Reshaping a minibinder against a DUF397 domain-containing protein

The starting design is a 70-residue minibinder that sets two helices against a DUF397 domain-containing protein from Actinomycetes.

Target sequence: MRQYAKATRSGNGNCVEWAVERDGVHVRDSKDPAGPELRFTHAEWAALTAAAATATPHPAITPTPTTTTLTRAGRSLRFTPAEWSAFTHAAATGECARQPQT

Starting design: SMEERLEDALRKFIIGARILMRNFMSILEQIAETRSSEDREELVRELEDVIRAAEAFIERFAKRFREILQ

Co-folded model of the target and the binder:
């Protein structure tokens, strides 16, 4: 069973969730846990989270005024500005980092 | 202004660089802890990928800095 993390700012709300595992990082929408999961290599995740944290263009991220779409391997997740902002803040503060302690 | 754009670009570069460096260091720690040569080889390949991502990140910001200073 995969253990998903979420941004501290999300609280119990809808959010980006990610699971950092040996084989890479799995990403889902907390409001649709049975929906599509995106998979990134660890290197892709580092580049993606660096781009998200800095509002820098990245091929997987398509921002619009009303949604941000995260796309990988033909699968997409859509997030509201509030959901995405919580995620980008988590990225900028190091919450998305690989946590190898155990 | 140029000063404001430069300060913004520098701040963003530092944030992104910190994220990439943290990931890089995490991979090195896992290489040191793993006992499997197969797992270690995969971690080394992952390390190489992070290095390439860091190179691309640096190149993008170098271009951005040059544009600001022109």

The binder rests on a surface rich in alanine and threonine. On its first helix, Lys12 meets target Thr54, Ile15 meets target Ala92, Ile19 covers target Thr49 and Ala50, Leu20 and Asn23 share target Ala46, and Arg22 reaches target Ala97. On its second helix, Val50 lies against target Ala43 and Arg60 against target Thr56. All structures and outcomes here come from computation, not from measurement.

Q: Do aspartate in place of Gln30 and arginine in place of Glu33 disrupt the binder's association with the target?

A: No, predicted association is greatly promoted. Neither original first-helix residue holds a steady contact. Asp30 forms a salt bridge with target Arg98, lies against target Pro100 and Gln101, and hydrogen-bonds to the latter's backbone, while Arg33 meets target Thr102. Binder residues 23, 26 and 27 also engage target Arg98. The pair seems to secure this loop, and both replacements carry forward into the running best.

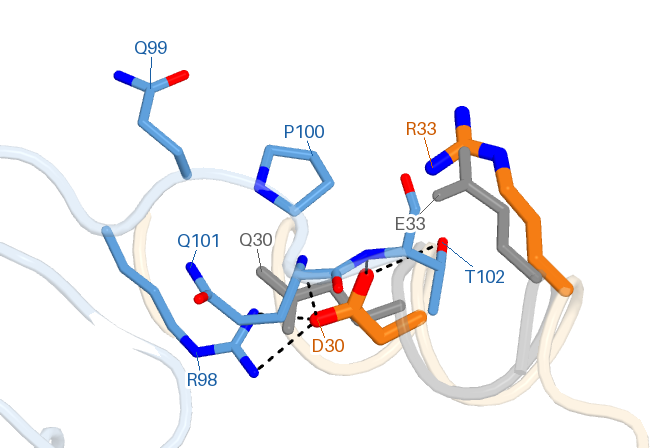
Aspartate in place of Gln30 and arginine in place of Glu33 near target Arg98 to Thr102, with old side chains gray, new ones orange and target residues blue. Dashes in these pictures mark polar contacts in a single prediction; the text counts only contacts that most of the models share.

Q: Do glutamine in place of Lys12 and glutamine in place of Ile27 help or hurt?

A: They hurt predicted binding badly. In the running best, Lys12 touches target Thr54 and Ile27 touches target Arg98. This candidate cannot be placed reliably on the target, so contacts cannot show which replacement is responsible.

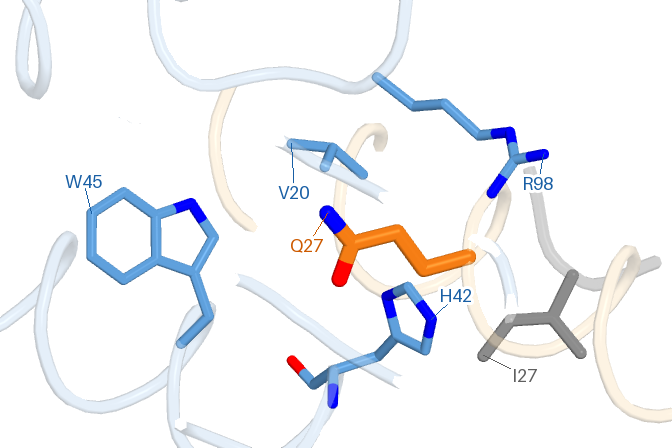
Glutamine in place of Ile27, with target His42, Trp45 and Arg98.

Q: Please excuse the basic question, but what does phenylalanine in place of Arg60 do to affinity for the target?

A: It raises the predicted affinity. In the running best, Arg60 no longer has a steady partner, whereas Phe60 settles against target Thr56 and Pro57. An aromatic ring plausibly suits the threonine's methyl group and the proline's ring better than a flexible, charged chain does. Phe60 is kept.

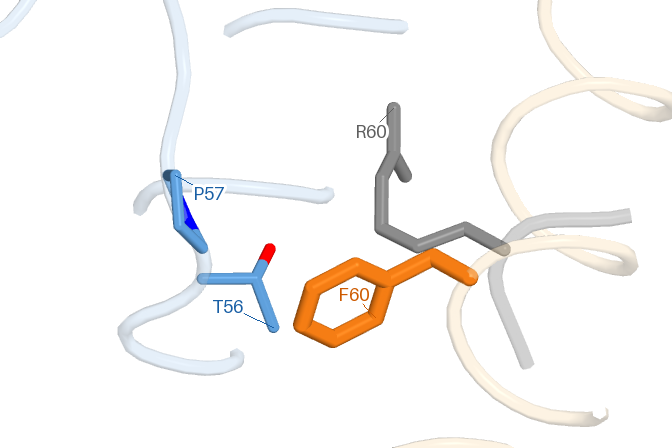
Phenylalanine in place of Arg60, with target Thr56 and Pro57.

Q: What's the likely effect of arginine in place of Ile19?

A: A large predicted loss in binding. Ile19 sits against target Ala50, and with arginine no dependable binding arrangement emerges. A long, charged side chain probably fits poorly against this small nonpolar residue.

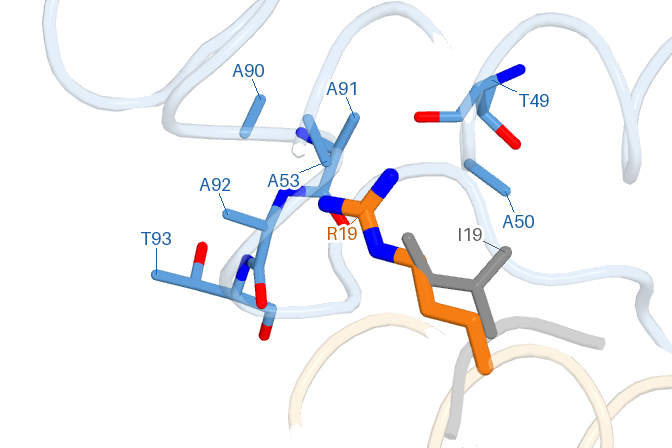
Arginine in place of Ile19, overlaid on the earlier design's pose, with target Thr49, Ala50 and Ala53.

Q: Do glutamate in place of Asp30 and glutamate in place of Asp39 weaken or strengthen binding?

A: They sharply weaken modelled binding. Glu30 keeps the salt bridge to target Arg98 but loses target Pro100 and Gln101, and binder residues 23, 26 and 27 lose contacts with that arginine. On the second helix, Glu39 gains a salt bridge to target Arg22, which Asp39 only grazes. Extra length at position 30 may unsettle the target loop, though neither replacement is tested alone.

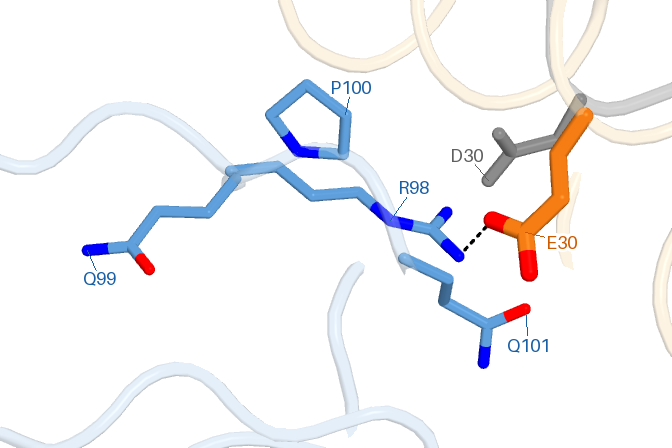
Glutamate in place of Asp30, with target Arg98 to Gln101.

Q: Imagine a candidate that differs from the running best only by aspartate in place of Gly16. How would its affinity compare?

A: Its expected affinity is far lower. Gly16, on the first helix, just brushes target Ala50 and Thr54, and with aspartate the binder's placement becomes uncertain. There is probably little room here for a side chain, especially a charged one.

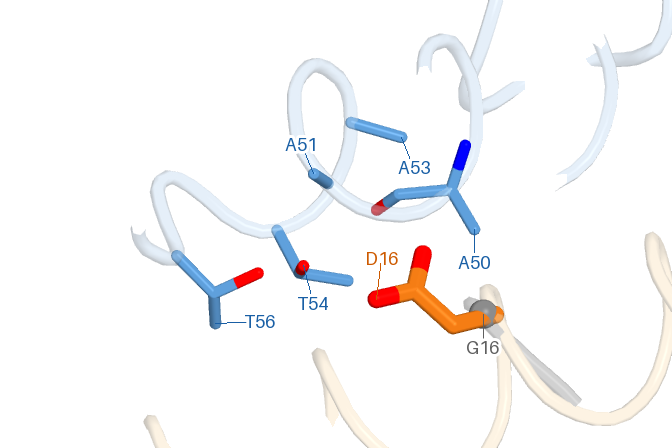
Aspartate in place of Gly16, overlaid on the earlier design's pose, with target Ala50 and Thr54.

Q: Does leucine in place of Phe61 disrupt association with the target?

A: Yes, predicted association is severely disrupted. Phe61, on the second helix, rests on target Thr56, while leucine makes no lasting contact. Hydrophobicity alone seems insufficient without the ring's reach and shape.

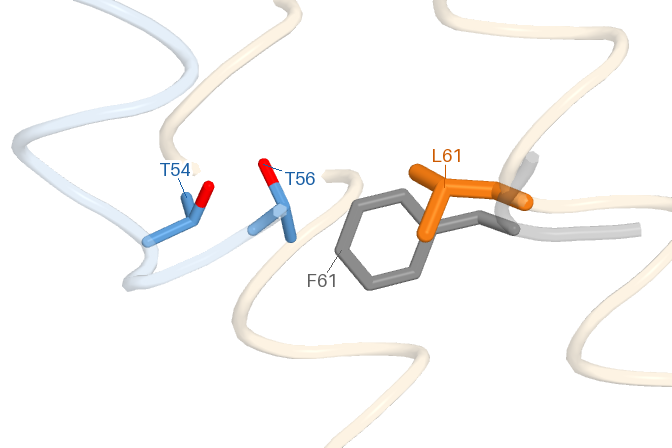
Leucine in place of Phe61, with target Thr54 and Thr56.

Q: Does methionine in place of Ile19 help or hurt?

A: It hurts computed binding greatly. Where isoleucine meets target Ala50, methionine yields no trustworthy arrangement to inspect. Since arginine also fares badly, the position may need isoleucine's compact, branched shape as well as its nonpolar character.

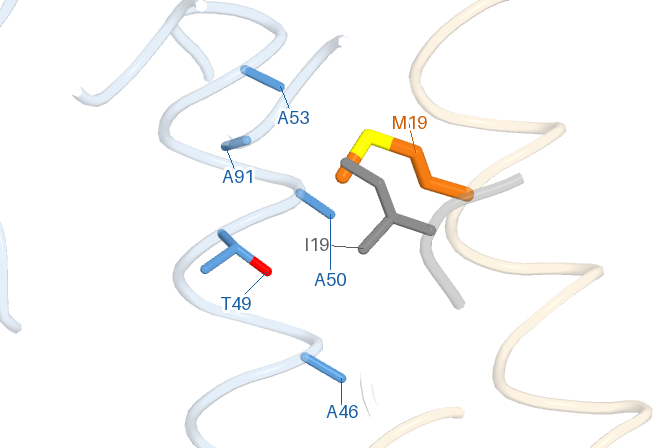
Methionine in place of Ile19, with target Ala46, Thr49 and Ala50.

Q: What do tyrosine in place of Lys12 and aspartate in place of Ile27 do to affinity?

A: They reduce predicted affinity steeply. The original residues touch target Thr54 and Arg98 respectively, but this candidate's position is too uncertain to assign contacts or blame. Offering an acid near a target arginine evidently does not guarantee a gain.

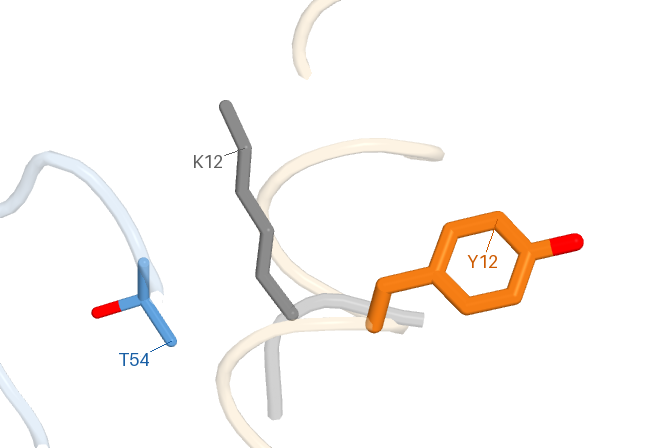
Tyrosine in place of Lys12, overlaid on the earlier design's pose, with target Thr54.

Q: What's the likely effect of threonine in place of Asn23?

A: A predicted gain in binding. Asn23 touches target Ala46 and Arg98. Thr23 keeps only the alanine, and binder Glu46 loses a salt bridge to the arginine. However, Ile19 gains target Ala46 and Thr49, and binder Ser26 gains target Pro100, so the compact threonine may let the first helix seat more closely. Thr23 joins the running best.

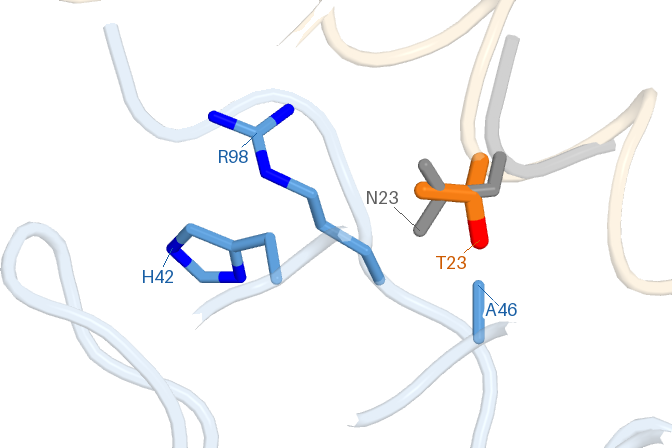
Threonine in place of Asn23, with target His42, Ala46 and Arg98.

Q: Does tyrosine in place of Ile27 weaken or strengthen binding?

A: It weakens modelled binding. Tyrosine keeps isoleucine's contact with target Arg98 and adds target His42. Yet Ser26 no longer nestles against that arginine, and binder Glu46 loses hydrogen bonds to the backbone of target His42 and Ala43. The larger ring may push neighboring contacts apart.

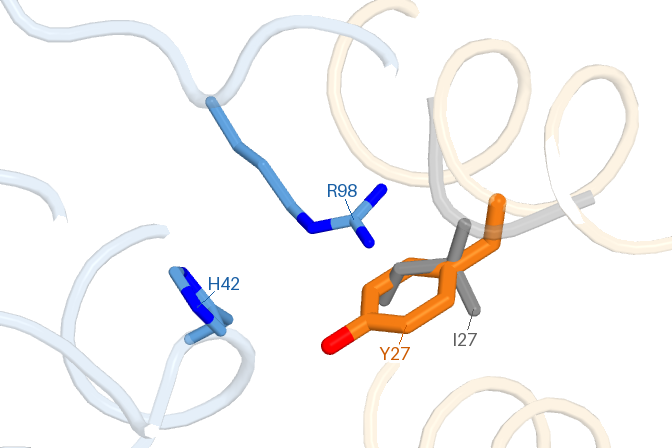
Tyrosine in place of Ile27, with target His42 and Arg98.

Q: Imagine the running best with asparagine in place of Leu20 and tyrosine in place of Ile27. How would its affinity compare?

A: Its predicted affinity is much lower. Leu20 covers target Ala46 and Ala50, whereas Asn20 only skims the latter. Tyr27 touches target Arg98 and hydrogen-bonds to the backbone of target Ala43, but Ile19 and Ser26 lose contacts. Tyrosine alone costs less, suggesting that a polar residue against the alanines does additional harm.

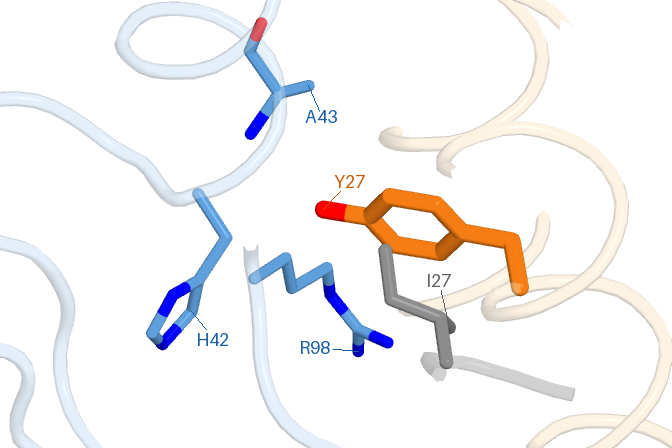
Tyrosine in place of Ile27, with target His42, Ala43 and Arg98.

Q: Does leucine in place of Asp30 disrupt association with the target?

A: Yes, computed association suffers heavily. In the running best, Asp30 pairs with target Arg98, touches target Pro100, and hydrogen-bonds to target Gln101 and Thr102. Leucine holds none of these, and Ser26 loses its hydrogen bonds to the arginine too. The short acidic side chain appears to anchor the loop.

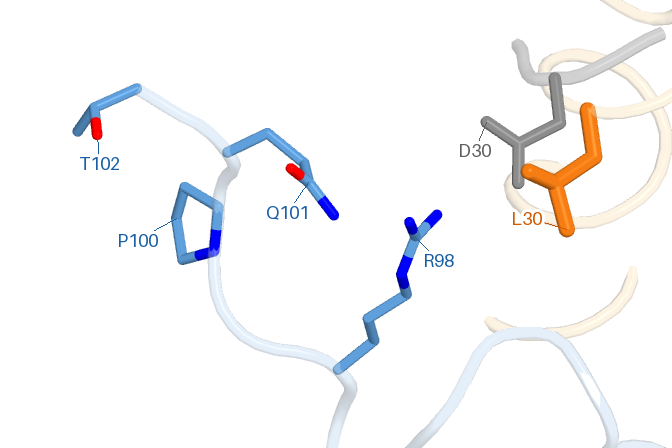
Leucine in place of Asp30, with target Arg98, Pro100, Gln101 and Thr102.

Q: Does glutamate in place of Phe61 help or hurt?

A: It hurts predicted binding. The contact with target Thr56 disappears, Ile19 loses target Thr49, and binder Glu46 loses its hydrogen bonds to the target backbone. Like leucine, glutamate seems unable to stand in for the ring.

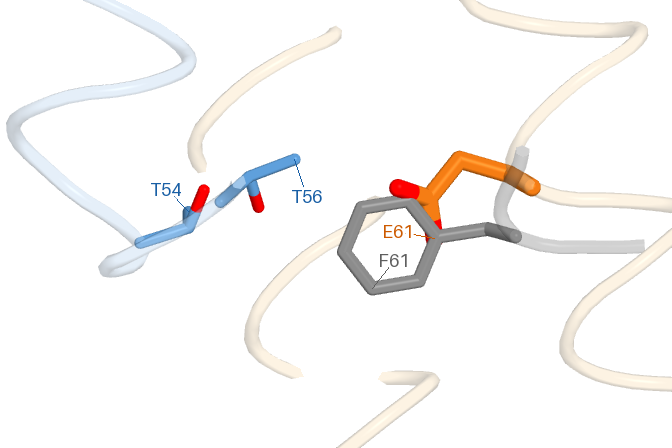
Glutamate in place of Phe61, with target Thr54 and Thr56.

Q: What does methionine in place of Phe60 do to affinity?

A: It leaves predicted affinity about the same. Methionine keeps target Thr56 but loses target Pro57, while binder Phe57 picks up target Ala50, perhaps compensating. The running best retains Phe60.

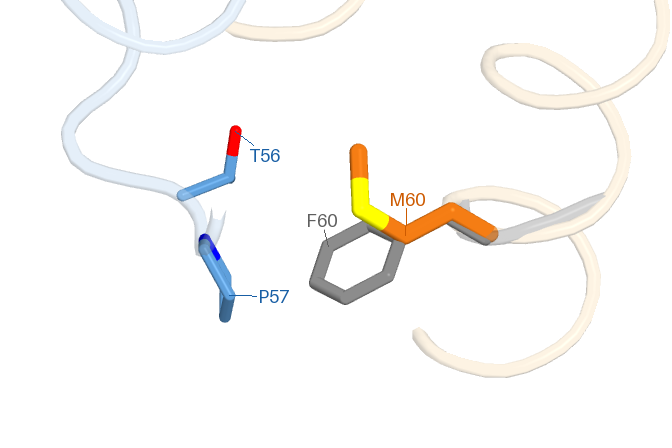
Methionine in place of Phe60, with target Thr56 and Pro57.

Q: What's the likely effect of tyrosine in place of Ser26?

A: A predicted loss in binding. Serine hydrogen-bonds to target Arg98 and fits against the loop from there to Pro100, whereas tyrosine merely leans on the arginine. Binder Thr23 and Phe57 gain contacts, but Ile19, Ile27 and Glu29 lose some. The bulky ring probably cannot tuck in as serine does.

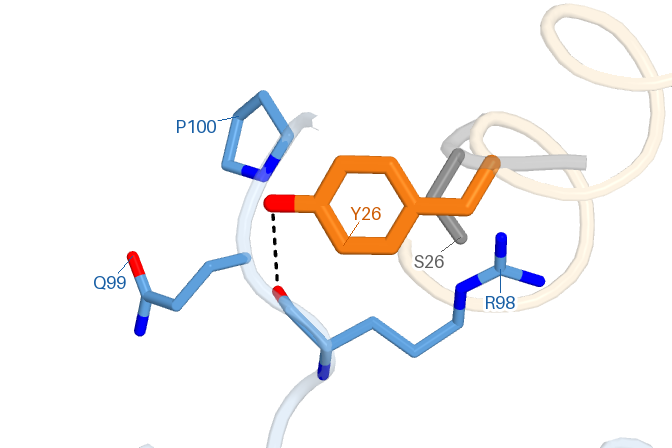
Tyrosine in place of Ser26, with target Arg98, Gln99 and Pro100.

The best design overall carries Thr23, Asp30, Arg33 and Phe60. It is predicted to bind far better than the start, with a confidently modelled interface.

Final design: SMEERLEDALRKFIIGARILMRTFMSILEDIARTRSSEDREELVRELEDVIRAAEAFIEFFAKRFREILQ

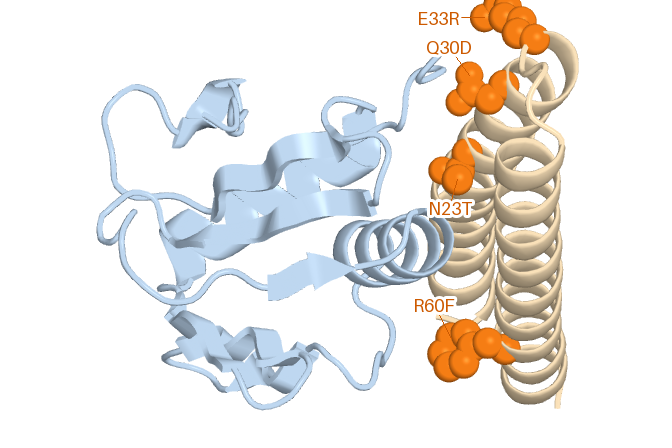
The final complex, with the target pale blue, the binder pale orange and side chains that differ from the start as orange spheres.

Against the target's helical surface around Ala46 and Ala50, the predictions favor a close, largely nonpolar fit: glycine at binder position 16, isoleucine at 19, leucine at 20 and threonine at 23. Beside target Thr56 and Pro57, they favor phenylalanine or methionine at binder position 60 and phenylalanine at 61. The target loop from Arg98 to Thr102 appears to want short polar partners, Ser26 and Asp30, with Ile27 alongside.

The predictions argue against charge at binder position 16, long side chains at 19, bulky rings at 26 or 27, and giving up the aspartate at 30 or the ring at 61. The case for keeping Lys12 and Leu20, and for adding Arg33, is less certain because each is changed only alongside another replacement.